Designing a minibinder against a Lunatimonas response regulator/sensor histidine kinase

The surface the binder covers is an exposed strand of the target, together with the helices and loops on either side. It mixes hydrophobic side chains with charged ones and offers backbone groups for hydrogen bonding. The target is a DNA-binding response regulator/sensor histidine kinase from Lunatimonas, and the sequence used may be a single domain.

Target sequence: MQKILLAEDDKGANLMVSKVLTSKGLQVLSAFNGQEAIELFDSNQIDLVITDIMMPIVDGIELLDYIRSTPAKGHVPIIGFSAGNKEKIFERLKINQFDLFFEKPVDLKNLAAKVFELL

Starting binder, 92 residues: MERLRRLAREFFEEIEALAAREGGPPGEPPTEIDLSGLGVWFSSEPVVVDVPITTADGRRGRYRQRFTDPALAEEASRRAIAVRREARRLAQ

Structure prediction before any mutation:
Amino acid sequence: MQKILLAEDDKGANLMVSKVLTSKGLQVLSAFNGQEAIELFDSNQIDLVITDIMMPIVDGIELLDYIRSTPAKGHVPIIGFSAGNKEKIFERLKINQFDLFFEKPVDLKNLAAKVFELL
Amino acid sequence: MERLRRLAREFFEEIEALAAREGGPPGEPPTEIDLSGLGVWFSSEPVVVDVPITTADGRRGRYRQRFTDPALAEEASRRAIAVRREARRLAQ
């Protein structure tokens, strides 16, 4: 069973996305900030990461950079989403990139379809 | 590696062909395309395909193509996703 790491600090949004993905046969590990996401990423074999950009402690771009620098695991597909201005997010991205990026609001059926396309 | 270079060239040509159908300006061909940084950005509009490149004069830059026609955006995003997945496979 493929394992999805979901990093989203809004508990309601985290549960909603998790329910959609688990209903599709995926295992979801939820993190509610970037530090929790790092801990779960390091201690599990993660097949795809979904992260909000705006999170406390470690944000989604810092999480992206951490994952991309991780030996052997750095190529894992990463989806980012944010309500923020995409040009400002582009400016923060130096050498790394999300495989997919969504501006909020996100259609959860489309998100799930894209997850399966990336796996 | 030669397979990655071929994949990158084919990707560039395909995206340029789609951009031309939407009326986008032709881009100068890059000398290198870093497929490990290829991403697709979904927004209210436009869908953006974005990838790091080396320009013909040797400078580092980014190649970006924007698609507002839903059919072209869907085609471009499917191809970019497939190319990124193949690039990951080839890098293993």

Nothing here has been tested at the bench: structures and effects on binding all come from a model.

At the start, binder residues 40 to 42, in its second strand, pair with the target's backbone from Asp99 to Glu103. The binder's second helix lies alongside, reaching the target's His75 loop and last helix. Each round alters the working design, the best so far, which is replaced only when a variant improves on it.

Round 1. F42R with R66K is predicted to weaken binding. Strand residue Phe42 lies against the target's Leu100, Phe102 and Lys114, while Arg66, in the fourth strand, only grazes target Glu87. The variant cannot be placed reliably, but a positive charge plausibly suits that hydrophobic, lysine-edged patch poorly.

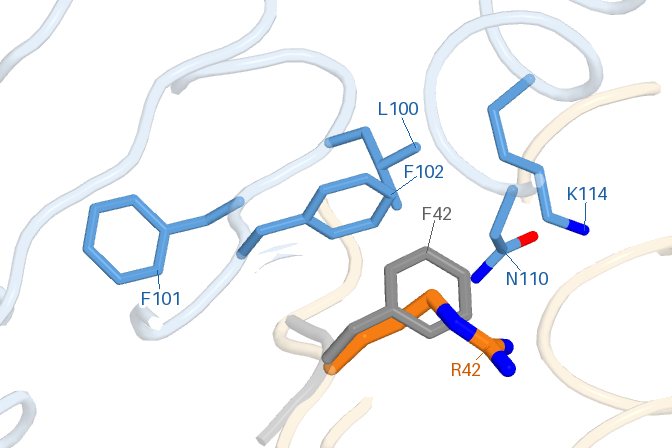
F42R near target Leu100, Phe102 and Lys114, with the old side chain gray, the new one orange and target residues blue. Only one of the repeated predictions is pictured each time, with dashes for its possible hydrogen bonds; the discussion ignores those that don't recur across predictions.

Round 2. With S43P and R64E, the binder is less likely to bind, by the model. Loop residue Ser43 hydrogen-bonds to target Lys86, and fourth-strand Arg64 rests on target Phe90. The new arrangement is uncertain; proline lacks the hydroxyl and may distort the strand's end, though the charge reversal could also matter.

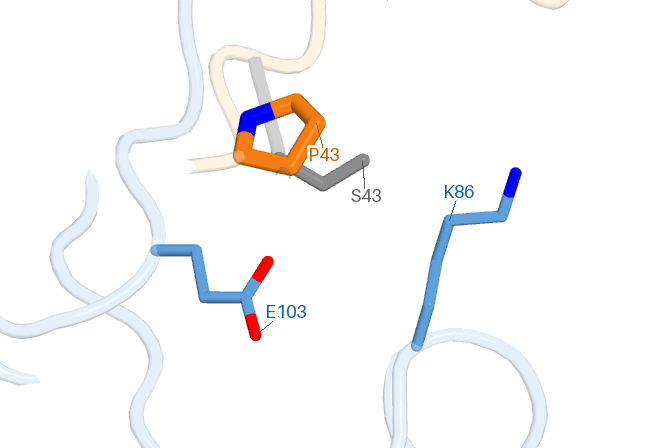
S43P beside target Lys86 and Glu103.

Round 3. S77F and R85Q together are expected to hurt. Both helix positions make only light contact, Ser77 with target Lys114 and Arg85 with the target's last residues. No dependable complex emerges, so crowding by the phenyl ring is only a guess.

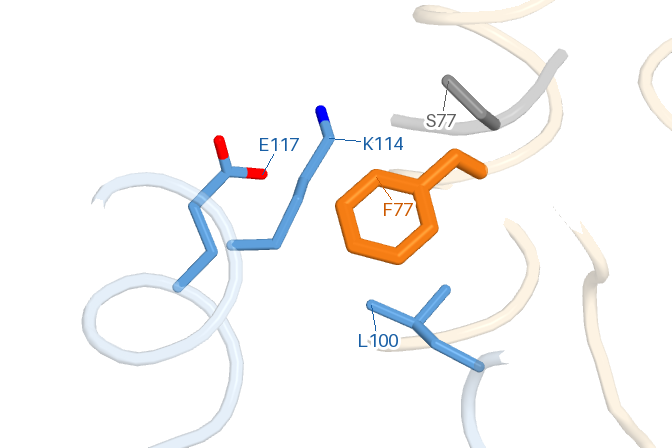
S77F with target Leu100, Lys114 and Glu117.

Round 4. G39R with R84L is predicted to strengthen binding greatly, and becomes the working design. Where strand residue Gly39 hardly reached the target, arginine lies along its Phe90 and Phe101 and hydrogen-bonds to its Gln97. In the helix, Leu84 still touches target Asp99, giving up Arg84's salt bridge but also its closeness to the like-charged target Arg68. Binder Glu74 and Arg64 gain salt bridges to target Lys114 and Glu87, respectively. Added contact and reduced repulsion may both contribute.

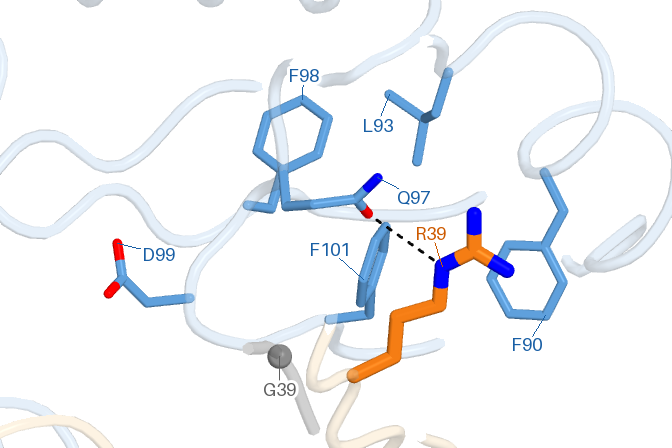
G39R among target Phe90, Gln97 and Phe101.

Round 5. R64W and R88I are predicted to be very harmful. They remove Arg64's bridge to target Glu87 and helix residue Arg88's bridge to target Asp99, near the target's His75 and Pro77. The variant's placement is unreliable, but neither hydrophobic replacement can pair with a charge.

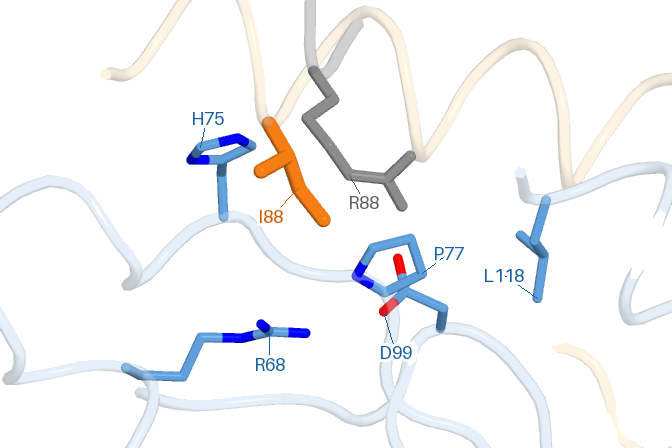
R88I near target His75, Pro77 and Asp99.

Round 6. W41L with A82R is predicted to be harmless but no help, and is not kept. Strand residue Trp41 spans target Ser82, Lys86, Phe90 and Phe101; leucine keeps Lys86 and Phe101 and adds Glu103. Helix position 82 has no lasting target contact either way. The large ring appears dispensable.

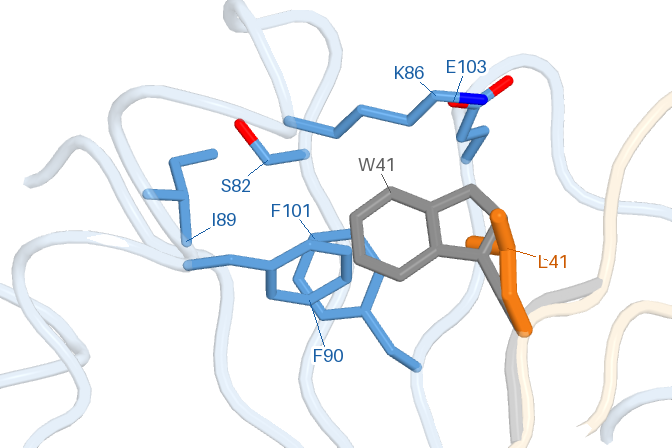
W41L with target Lys86, Phe90, Phe101 and Glu103.

Round 7. Binding is predicted to weaken sharply with R78L and R88E. Helix residue Arg78 only brushes target Lys114 and Glu117, whereas Arg88 bridges to target Asp99. A glutamate there would probably be repelled, although the model finds no convincing complex to show it.

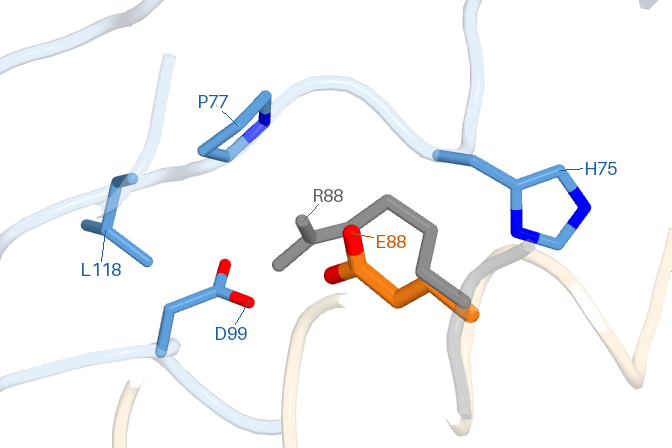
R88E laid onto the earlier design's pose, near target His75, Pro77 and Asp99.

Round 8. W41L returns with P46G, and the modelled interface improves; both are carried forward. Leu41 here touches only target Phe101, and loop position 46 stays clear of the target. Binder Arg78 settles against target Glu117, though also near Lys114. Since W41L brought no gain in round 6, a more flexible loop may be helping, but the contacts do not establish this.

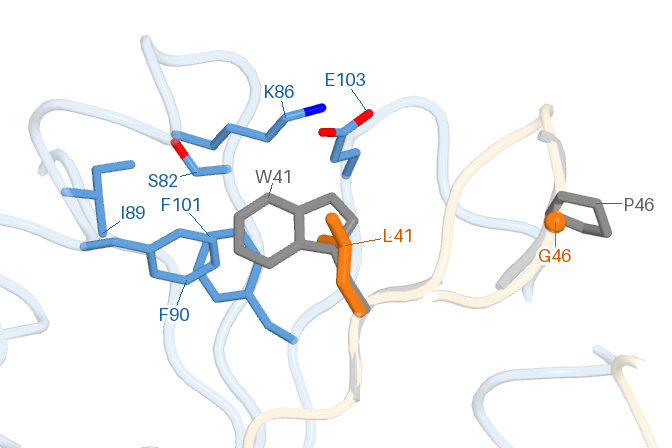
W41L and P46G, with target Lys86, Phe90 and Phe101.

Round 9. D50E and A87L are expected to help, and join the working design. Neither position, in the third strand and second helix respectively, touches the target steadily before or after. Binder Arg88, however, trades its Asp99 bridge and His75 backbone bond for contact with target Pro77 and a bond to the Leu118 backbone, while binder Ala91 reaches target His75. The benefit seems indirect, perhaps a reseating of the helix.

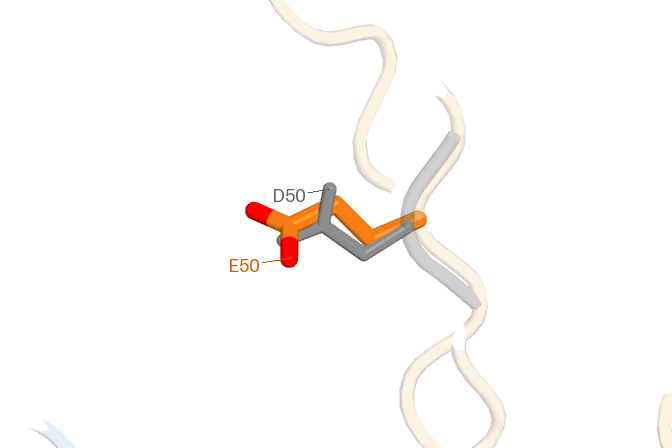
D50E, with no target residue close enough to draw.

Round 10. The modelled interface deteriorates badly under R78K and R85E. Lys78 still touches target Glu117 but loses arginine's salt bridge to it. Arg85 hydrogen-bonded to the backbone of target Glu117 and Leu119; glutamate cannot donate such bonds and brings negative charge to an acidic chain end. Binder Arg88 also reverts from the target's Leu118 backbone to Asp99.

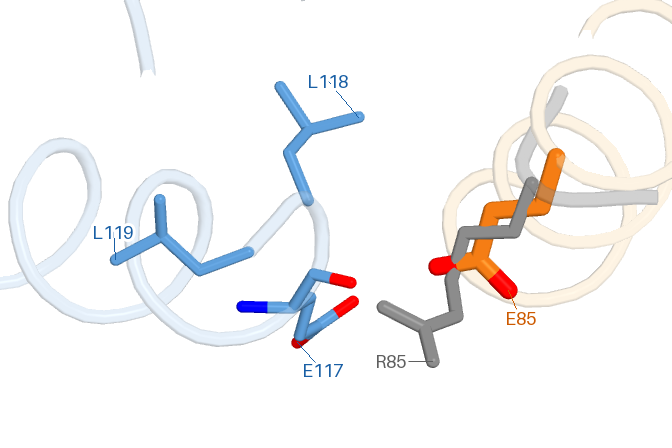
R85E beside target Glu117, Leu118 and Leu119.

Round 11. E74K and S77P make the binder far less likely to bind, by the model. Both original helix residues engage target Lys114, Glu74 through a salt bridge and Ser77 through a hydrogen bond. The new complex is uncertain, but lysine would face a like charge and proline could disrupt the helix.

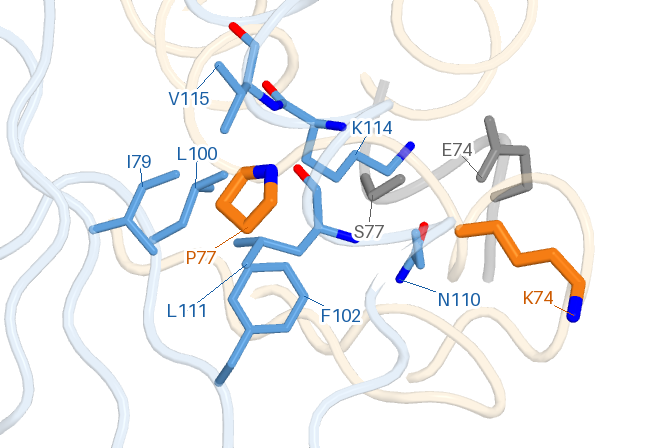
S77P and E74K laid onto the earlier design's pose, near target Phe102, Asn110 and Lys114.

Round 12. V40A with L84F is expected to hurt. Ala40 preserves the strand's backbone bond to target Phe101 but loses valine's contact with Leu100. Phe84 reaches target Leu100 while letting go of Leu118. The extra bulk on the helix apparently does not make up for these losses.

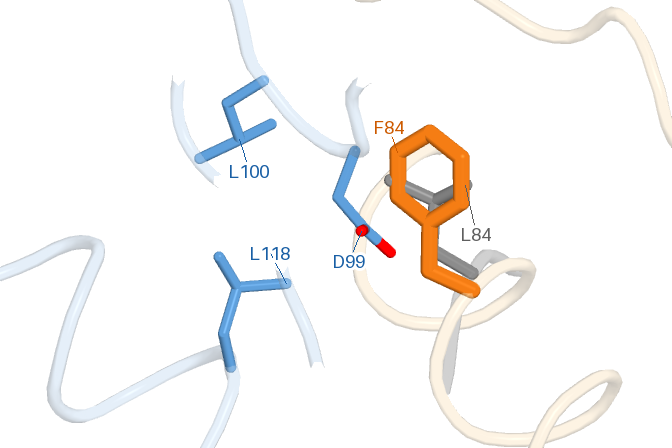
L84F with target Asp99, Leu100 and Leu118.

Round 13. R39K and I81M are predicted to weaken binding markedly. Lys39 lies against target Phe90 and Phe101 but lacks the hydrogen bond to Gln97. In the helix, Met81 keeps isoleucine's contacts with target Leu100, Glu117 and Leu118 and adds Lys114. Yet binder Arg88 and Ala91 leave target His75, and Arg85 loses its bond to target Leu119, suggesting a displaced helix.

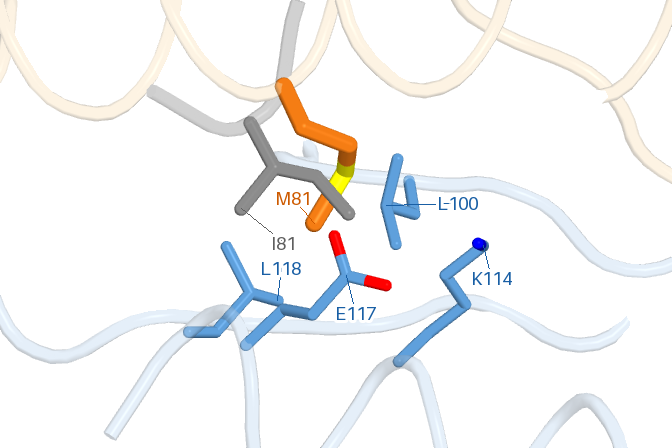
I81M among target Leu100, Lys114, Glu117 and Leu118.

Round 14. L41K with R85I is predicted to be harmful. Leu41, which in the working design touches target Lys86, Phe101 and Glu103, gives way to a lysine lying on Phe90 and Phe101, possibly avoiding Lys86's charge. Ile85 loses arginine's backbone bonds and scarcely meets target Glu117.

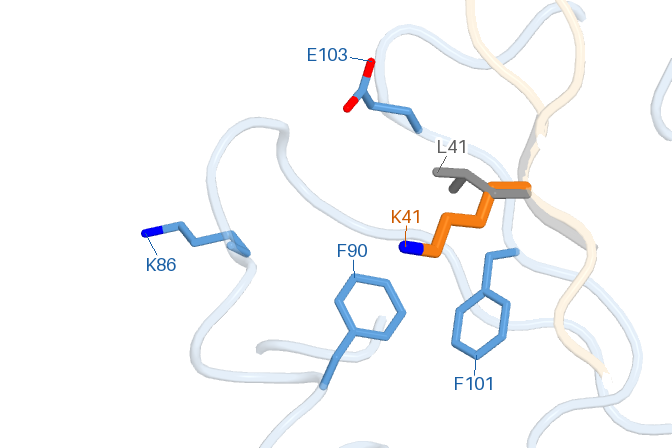
L41K with target Lys86, Phe90, Phe101 and Glu103.

Round 15. With V40L and F42L, the modelled interface deteriorates severely. Both leucines keep the same target neighbours and backbone bonds, so the contacts do not explain the result. Valine's preference for strands, or the fit of phenylalanine's flat ring, may matter.

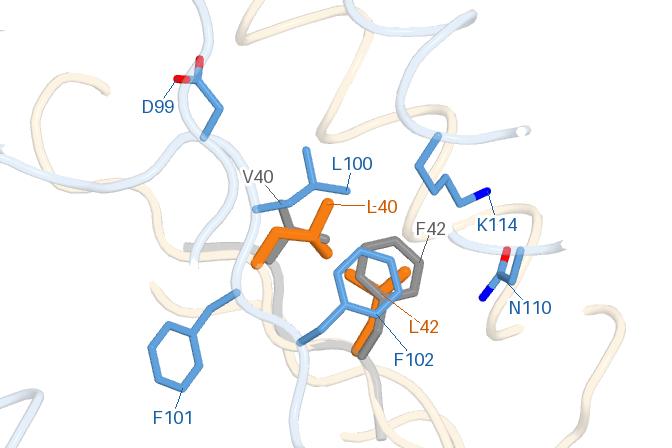
F42L and V40L against target Leu100, Phe101, Phe102 and Lys114.

Round 16. L41E and S43T leave predicted binding essentially unchanged and are not adopted. Glu41 forms a salt bridge with target Lys86 and touches Phe90 and Phe101, while Thr43 meets target Glu103 as serine did. The bridge may merely offset the cost of taking a charge out of water.

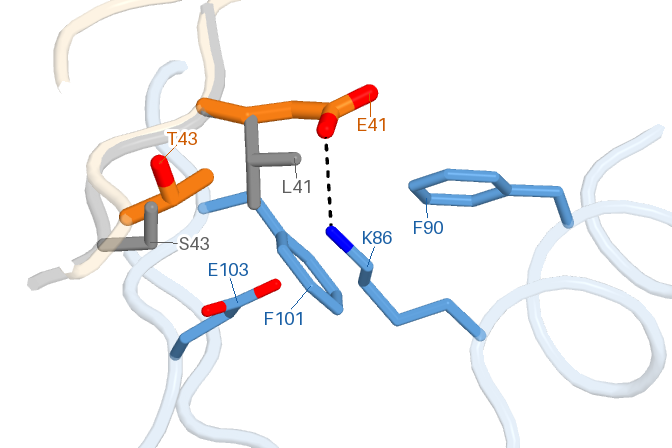
L41E and S43T near target Lys86, Phe101 and Glu103.

Round 17. L41F with R85W is expected to hurt considerably. Phe41 has the same target neighbours as leucine. Trp85 keeps the bond to the target's Glu117 backbone but only leans on Leu119, and binder Arg88 leaves target His75. Given the earlier tolerance at 41, position 85 is the likelier cause.

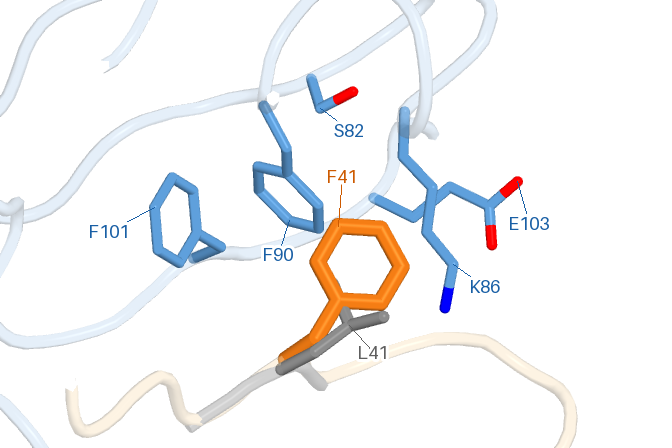
L41F with target Lys86, Phe101 and Glu103.

The best design is that of round 9, carrying G39R, W41L, P46G, D50E, R84L and A87L. Its interface is modelled with confidence, and it is far more likely to bind than the start, by the model.

Final binder: MERLRRLAREFFEEIEALAAREGGPPGEPPTEIDLSGLRVLFSSEGVVVEVPITTADGRRGRYRQRFTDPALAEEASRRAIAVLRELRRLAQ

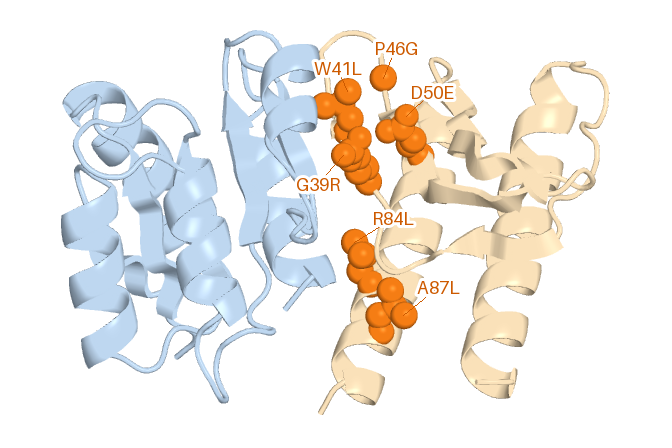
The final complex, target pale blue and binder pale orange, with side chains that differ from the start as orange spheres.

The predictions favor a binder strand paired with the target's Phe101 and Glu103 backbone, with branched Val40 and aromatic Phe42 covering its Leu100 and Phe102. Arginine at binder position 39 suits target Phe90 and Gln97, while position 41 tolerates tryptophan, leucine or glutamate. On the binder's helix, they favor aliphatic Ile81 and Leu84 near target Leu118, acidic Glu74 and small, polar Ser77 facing target Lys114, and arginines at 78, 85 and 88 to engage the target's Glu117 and chain end. Because changes came in pairs, these preferences remain inferences. The predictions argue against proline at 43 or 77, charge at 42, reversed charges along the helix, and assuming that a similar side chain will serve equally well.